# Side-chain substitutions in a minibinder directed at a DUF4911 protein

The target was a bacterial DUF4911 domain-containing protein.

Target sequence: MRLAFYTMQCEKLTLKIERREISYVRNTLESYDGMALVHTIDSATALIQVYVAPGCRDMVYSILESLRREGVSIFLTAEAKN

Starting sequence of the 66-residue minibinder: SEYDEIIKKLKKLLKSGGYYEAIDIVMSIFSFKQFLKLFSKFRKQGSRESAIKKVIKFIIKFLKNQ

The two are predicted to dock like this:
Amino acid sequence: MRLAFYTMQCEKLTLKIERREISYVRNTLESYDGMALVHTIDSATALIQVYVAPGCRDMVYSILESLRREGVSIFLTAEAKN
Amino acid sequence: SEYDEIIKKLKKLLKSGGYYEAIDIVMSIFSFKQFLKLFSKFRKQGSRESAIKKVIKFIIKFLKNQ
Repeated sequence: MRLAFYTMQCEKLTLKIERREISYVRNTLESYDGMALVHTIDSATALIQVYVAPGCRDMVYSILESLRREGVSIFLTAEAKN
Repeated sequence: SEYDEIIKKLKKLLKSGGYYEAIDIVMSIFSFKQFLKLFSKFRKQGSRESAIKKVIKFIIKFLKNQ
């Protein structure tokens, strides 16, 4: 049976960060109510995927930039809408 | 029912620990903002893994009642 009522309502970001920063970045992003959920795709290369709520894109990018200013190395490798 | 196959797949994924595949399925059929609000609520109550399980379980119960 196929999924009948299927809505792509989130944006997915793929980030490359240092392994030691994964928990910090995840906890920071997920501390904002209803904004994002983080999935670690590959811990060896520290690829994470961030599921971003509709309307929260600018806020997520602002937080990522703030983390970069703190010295966290963050590279956005892909964007997709889900 | 129309959701029986989805429910069966989500239950199997919970049992096998495939939480992110289950999240992908749920996020394709629900309002994503409301889904993330549930995650944030449960995350404050316990571990991250527990919160993910609770969201998936909540969705299974919701689908059963449709």

All structures and binding effects described here were computed rather than measured, and should be read as predictions.

## M27->I and I29->Y

The mutations M27->I and I29->Y, both in helix 2 of the binder, were together predicted to boost binding greatly over the starting design. I27 kept the packing that methionine had made against target Y51 and added a backbone hydrogen bond to target Q9. I29 had grazed target L3, whereas Y29 found no lasting partner. The pose shifted, and binder Y20 gained a hydrogen bond to the backbone of target V38. The more rigid, branched isoleucine may have seated the helix better, although neither mutation was tested alone. This mutant became the baseline.

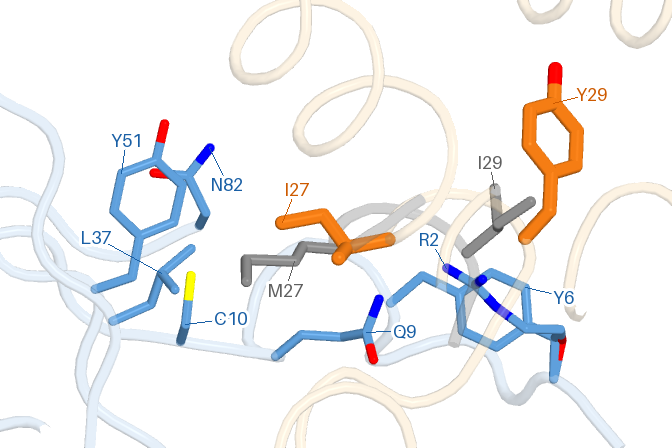
M27->I and I29->Y, with old side chains in gray, new ones in orange and target residues, including Q9, C10 and Y51, in blue. Only one of the repeated predictions is pictured each time, with dashes for its possible hydrogen bonds; the description keeps to bonds found in a majority of the models.

## I27->Y and R48->E

With I27->Y in helix 2 and R48->E in helix 4, computed binding went down sharply. Y27 left target Y51 to lie against target Q9, C10 and N82. R48 had formed a salt bridge with target E30 and a hydrogen bond to the backbone of target V38. Glutamate lost both, pairing instead with target R26 while sitting near the like charge of E30. Either the bulky ring or the charge reversal could have been responsible, and neither was kept.

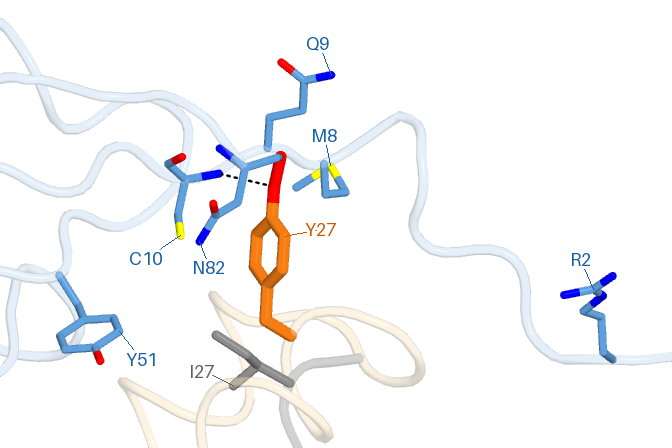
I27->Y, shown with target Q9, C10, Y51 and N82.

## Y20->R and F32->K

Combining Y20->R in helix 2 with F32->K in helix 3 was predicted to be severely damaging. Y20 had rested on target H39 and bonded to the V38 backbone, while F32 had covered target Q9, C10, Y51, V52 and A53. Neither new residue held a stable contact, and the binder adopted a different pose. Flexible, charged chains were probably poor replacements for the broad packing faces of aromatic rings.

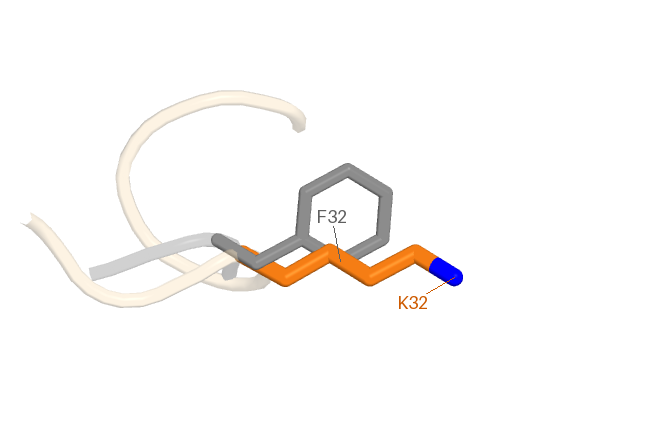
F32->K, with the earlier binder superimposed on the new pose and no target residue near enough to be drawn.

## L36->W and K44->I

The helix 3 mutations L36->W and K44->I were predicted to diminish binding. L36 had fitted against target G34 through L37 and against A53. Tryptophan retained G34 and L37 but otherwise turned to target E30 and D33, hydrogen bonding to the latter, and the pose shifted. I44 could not maintain the salt bridge from K44 to target D33. Crowding, the missing charge pair or both may have outweighed the contacts gained near the target's N-terminus.

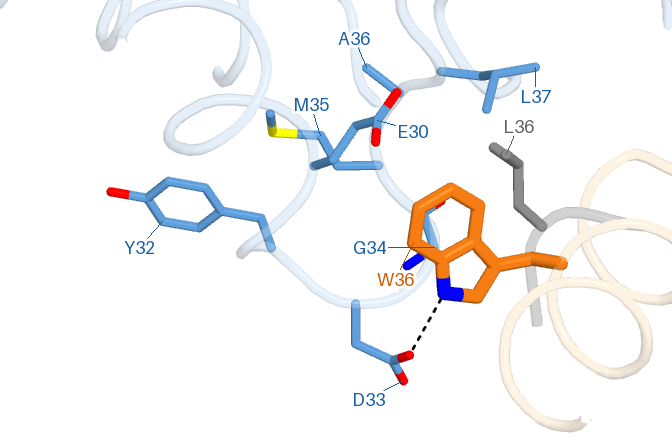
L36->W beside target E30, D33, G34 and L37.

## F30->L and K41->E

A mutant carrying F30->L, in the loop after helix 2, and K41->E, in helix 3, showed a steep fall in computed binding. The backbone hydrogen bond from F30 to target Q9 gave way to packing of L30 against target L3, and binder D24 stopped packing on target Y51. Position 41 had no consistent target contact with either side chain. An altered loop conformation or surface charge might have mattered, but the contacts did not readily explain so large a loss.

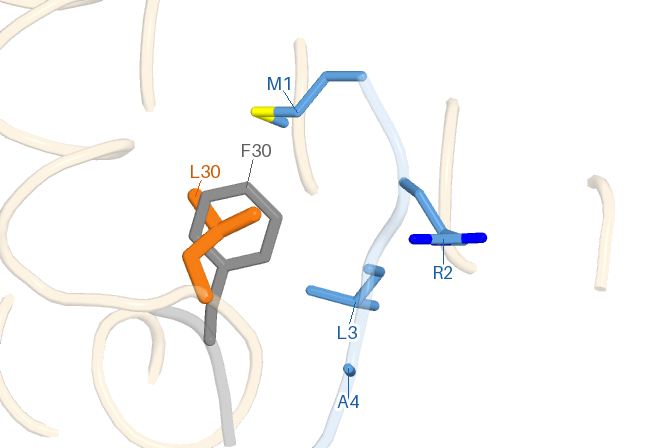
F30->L with target M1, R2, L3 and A4.

## I52->L

I52->L, in helix 4, was predicted to be harmless, with no clear benefit. Isoleucine had made no persistent contact with the target, and leucine only brushed target L37. Elsewhere, binder F32 lost its contact with target V52. An exchange between similar hydrophobic residues at the edge of the interface apparently mattered little, and the baseline retained I52.

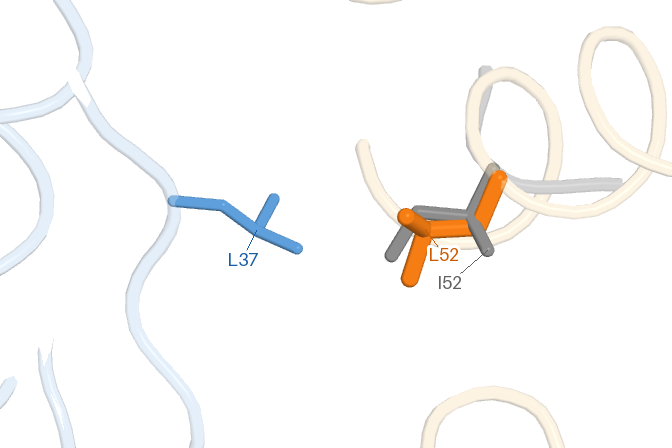
I52->L next to target L37.

## F30->H and F39->M

Pairing F30->H in the loop with F39->M in helix 3 was predicted to be harmful. H30 lacked the backbone hydrogen bond that F30 had made to target Q9. The F39 ring had lain against target E30 and L37, whereas methionine scarcely reached L37. Further along helix 3, S40 and K44 both lost hold of target D33, which suggested that this part of the helix had loosened. The effects of the two mutations could not be separated.

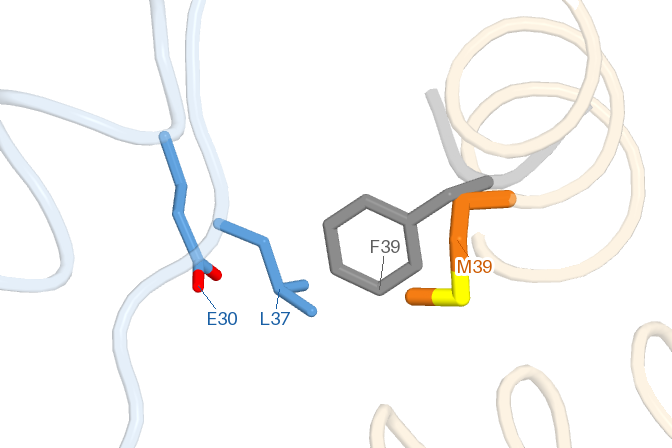
F39->M with target E30 and L37.

## Y20->S and F30->E

Y20->S in helix 2 and F30->E in the loop were predicted to diminish binding drastically. In the baseline, Y20 engaged target V38 and H39, and the F30 backbone bonded to target Q9. The mutant could not be placed reliably on the target, so its contacts were unknown. Serine was plausibly too small to replace the ring's packing, and a new negative charge may also have disturbed the loop.

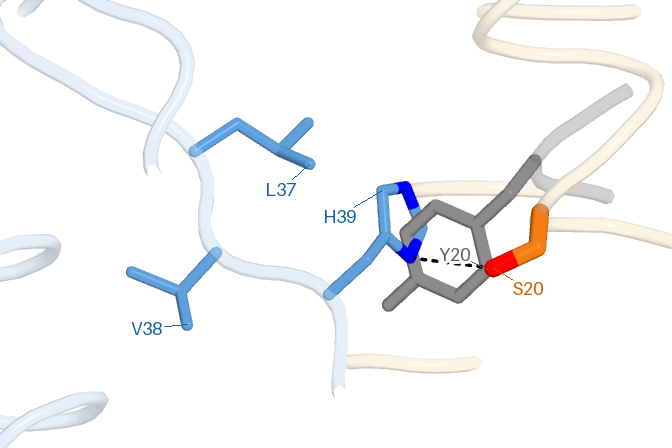
Y20->S, shown with target L37, V38 and H39.

## R48->Q

Computed binding went down with the single helix 4 mutation R48->Q. Glutamine preserved the hydrogen bond to the backbone of target V38, but replaced the salt bridge to target E30 with a neutral hydrogen bond and packing. Binder Y20 also lost its bond to target V38. Since removing the like charge beside target R26 brought no net benefit, arginine's attraction to E30 was probably worth more than that repulsion cost.

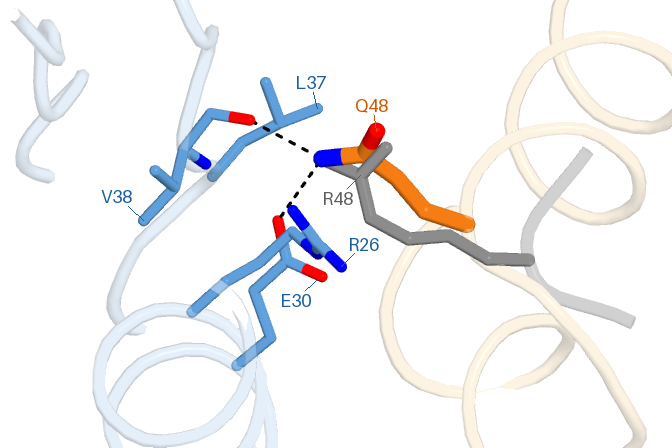
R48->Q among target R26, E30, L37 and V38.

## Y29->H

At the end of helix 2, Y29->H was predicted to be damaging. Tyrosine had no regular target partner in the baseline, while histidine packed against target F5, so the contacts did not account for the decline. Tyrosine may have helped indirectly, for example by supporting the shape of the adjoining loop, and it remained in the baseline.

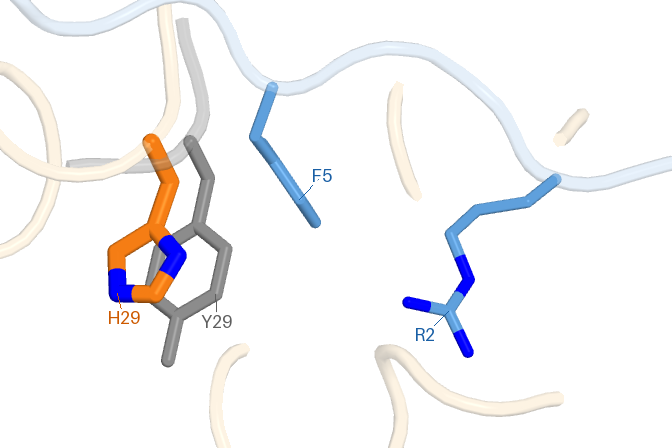
Y29->H near target R2 and F5.

## F32->D

On its own, F32->D in helix 3 was predicted to be highly harmful. Phenylalanine had spanned the target strands bearing Q9 and C10 on one side and Y51 and V52 on the other. Aspartate touched only target C10 and P54, the backbone hydrogen bond to Q9 disappeared, and the binder moved. This patch appeared to need a large nonpolar group, as a short carboxylate covers little surface and is costly to remove from water.

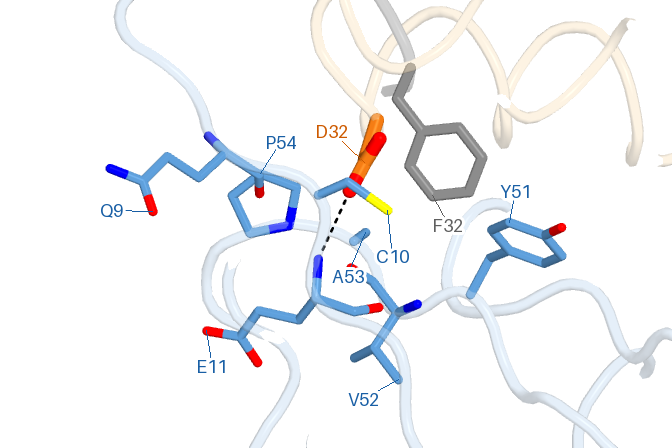
F32->D with target Q9, C10 and Y51 through P54.

## S28->A and F32->L

S28->A in helix 2, together with F32->L, lowered computed binding. Position 28 stayed peripheral, exchanging faint contacts with target Y6 and Q9 for one with F5. L32 still packed against target C10, Y51, V52 and A53, but lost both the packing and the backbone bond at Q9. The salt bridge between binder D24 and target K12 was also lost. The decline was milder than with aspartate at position 32, consistent with leucine supplying the hydrophobicity of phenylalanine without its reach.

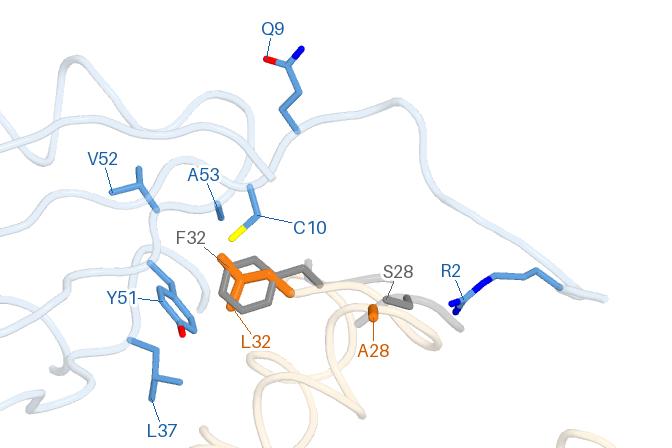
F32->L and S28->A, with target residues including Q9, C10, Y51 and A53.

## F32->Y and F35->W

Enlarging two helix 3 rings through F32->Y and F35->W was predicted to be very damaging. F32 had occupied the patch around target C10 and Y51, while F35 had only skimmed target L37. No dependable pose emerged for the mutant. The added hydroxyl may have been hard to bury, or the tryptophan hard to accommodate, but there were no reliable contacts to distinguish these explanations.

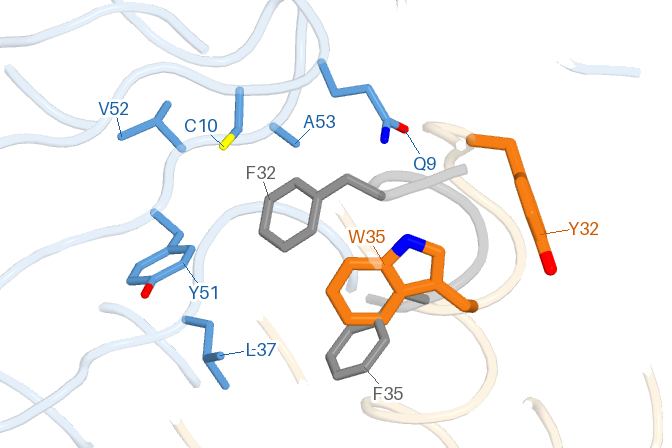
F32->Y and F35->W superimposed on the earlier design's pose, with target Q9, C10, L37 and Y51.

## Y20->F

Y20->F, in helix 2, was predicted to be advantageous. Tyrosine had packed against target H39 and hydrogen bonded to the backbone of V38. Phenylalanine gave up that bond but packed more widely, across target L37, V38, H39 and Y51, and binder R48 regained packing against target E30. Without a hydroxyl to satisfy, the ring may have been free to settle more closely onto these strands. This mutant became the new baseline, carrying F20 alongside I27 and Y29.

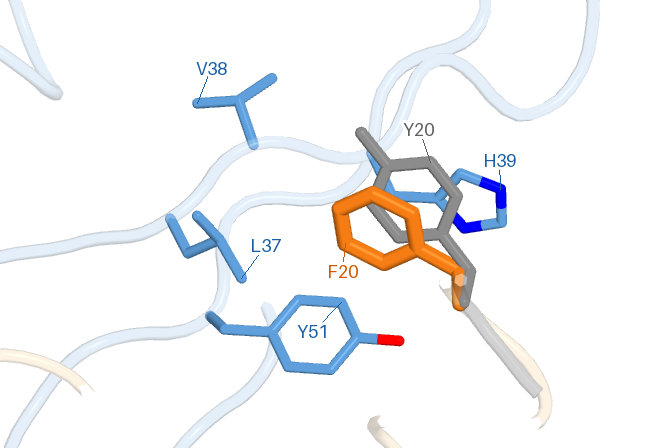
Y20->F with target L37, V38, H39 and Y51.

## F39->V and K44->I

Relative to the new baseline, F39->V and K44->I in helix 3 were predicted to diminish binding. Valine did not reach target E30 and L37 as the ring had, and isoleucine again removed the salt bridge to target D33. Binder S40 also parted from D33. A new salt bridge between binder R43 and target E30 evidently did not compensate, although the loss could not be assigned to either mutation alone.

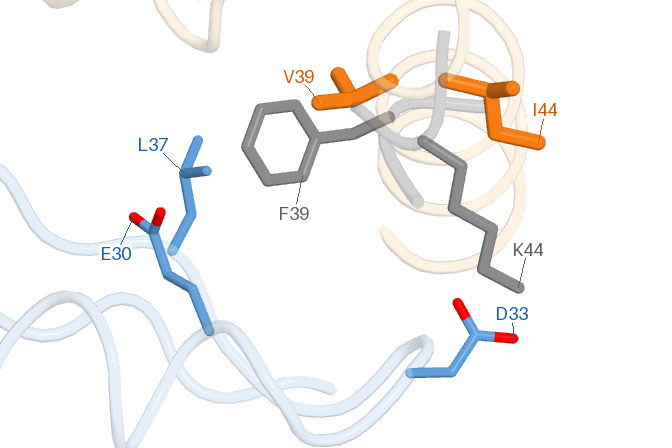
F39->V and K44->I beside target E30, D33 and L37.

## I23->T and L36->V

Computed binding fell when I23->T in helix 2 was combined with L36->V in helix 3. I23 had packed against target L37, whereas threonine made only glancing contact with L37 and Y51. V36 kept target G34 and A36 but lost M35 and A53, and binder F20 no longer met target Y51. Both replacements were smaller, so the likely cost was looser nonpolar packing.

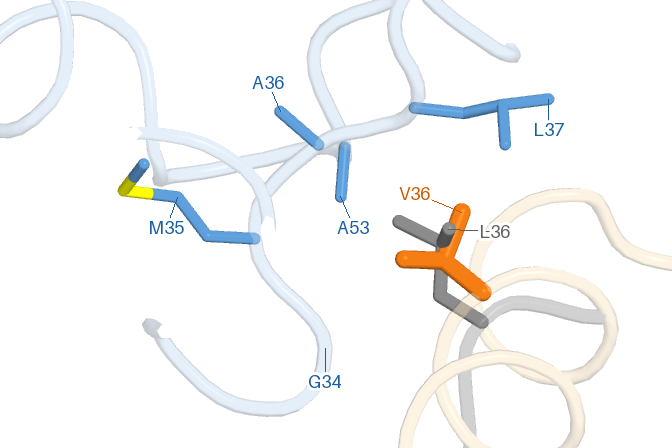
L36->V with target G34 through L37 and A53.

## L36->E

The single mutation L36->E was predicted to be severely harmful. Leucine had nestled against target G34, M35, A36 and A53, but with glutamate the binder's placement became too uncertain to assign contacts. That largely nonpolar patch offers no positive partner for a carboxylate, and target D33 lies nearby, so both burial of the charge and repulsion may have contributed.

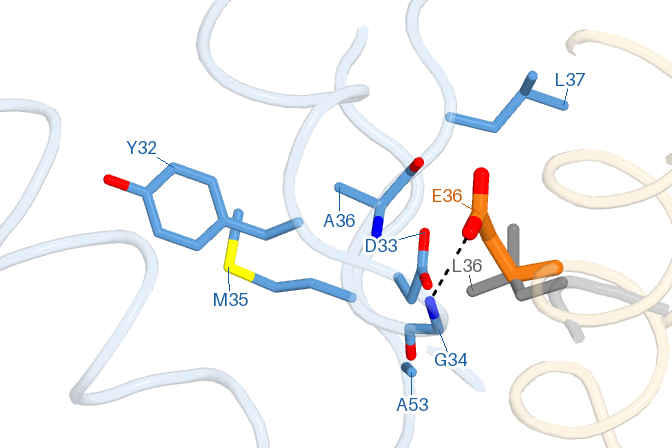
L36->E, shown with target D33, G34, M35, A36 and A53.

## S28->Y

In helix 2, S28->Y was predicted to be tolerated, leaving computed binding about level. Serine had lightly touched target A4, Y6 and Q9, and tyrosine merely grazed Q9. Some packing disappeared elsewhere, including that of binder I23 on target L37 and binder I27 on target Y51, without an evident penalty. Position 28 seemed exposed enough to accept a large ring without gaining from it, and serine was retained.

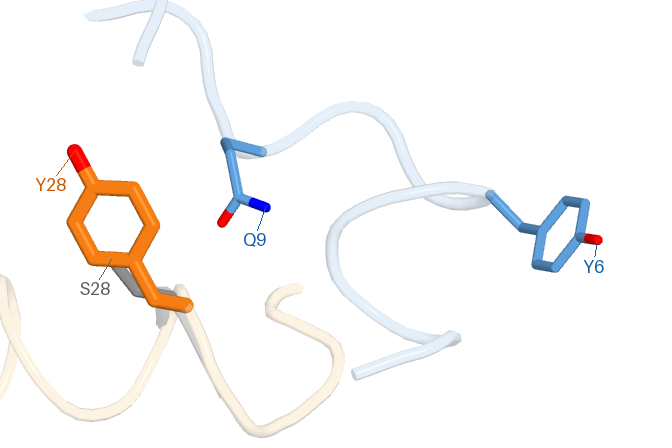
S28->Y near target Y6 and Q9.

## D24->N

Computed binding was essentially unchanged by D24->N in helix 2. Aspartate had formed a salt bridge with target K12, and had both hydrogen bonded to and packed against target Y51. Asparagine preserved the Y51 interactions and met K12 through a hydrogen bond. Shape and hydrogen bonding therefore appeared more important here than charge. The baseline kept D24.

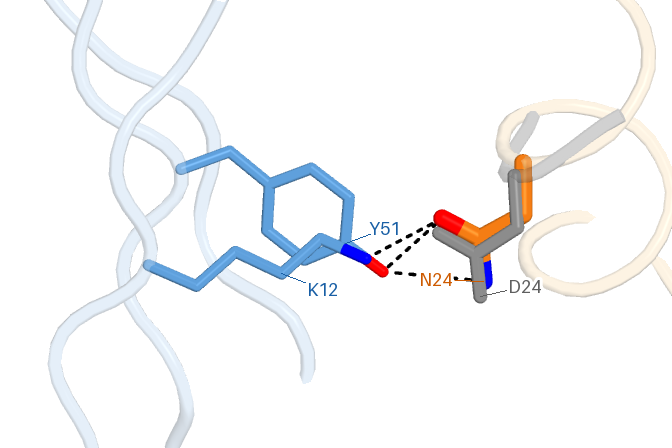
D24->N with target K12 and Y51.

## The design with Y20->F, M27->I and I29->Y

The best design overall carried Y20->F, M27->I and I29->Y. Together these mutations were predicted to boost binding far above that of the starting design, and the interface was modelled with confidence.

Final sequence: SEYDEIIKKLKKLLKSGGYFEAIDIVISYFSFKQFLKLFSKFRKQGSRESAIKKVIKFIIKFLKNQ

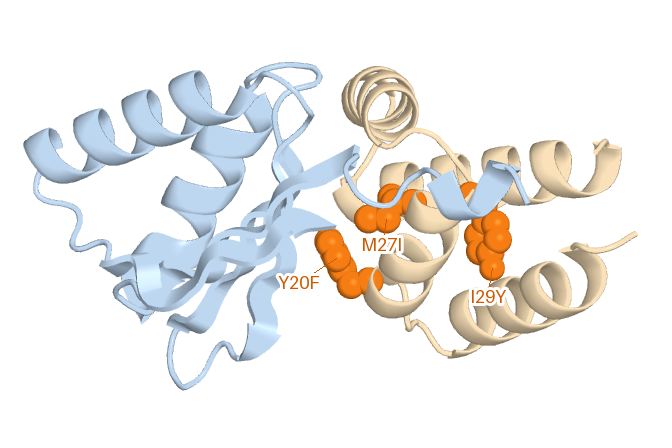
The whole final complex, with the target in pale blue, the binder in pale orange and side chains that differ from the start as orange spheres.

The predictions favored a binder that laid nonpolar side chains from helices 2 and 3 across the target surface around L37 and Y51. Phenylalanine was preferred to tyrosine at binder position 20. It was also preferred at position 32, between target Q9 and Y51, where every mutant with a replacement fared worse. Leucine suited position 36, against target G34, M35, A36 and A53. I23, I27, F30 and F39 also belonged to the favored binder interface, although their mutations were only examined in pairs. The backbones of binder residues 27, 30 and 32 bonded to target Q9, which argued for preserving the loop and its flanks. Nearby, tyrosine was favored over histidine at position 29, and it packed against target L3 in the final model.

Among the polar contacts, the predictions favored arginine at binder position 48 for target E30 and, less certainly, lysine at 44 for target D33. Position 24 accepted aspartate or asparagine, and the peripheral positions 28 and 52 tolerated the substitutions tried. The changes to avoid, according to the models, were placing charge at binder positions 32 or 36, removing the positive charge at 48, and shrinking or enlarging the hydrophobic side chains with which helix 3 met the target.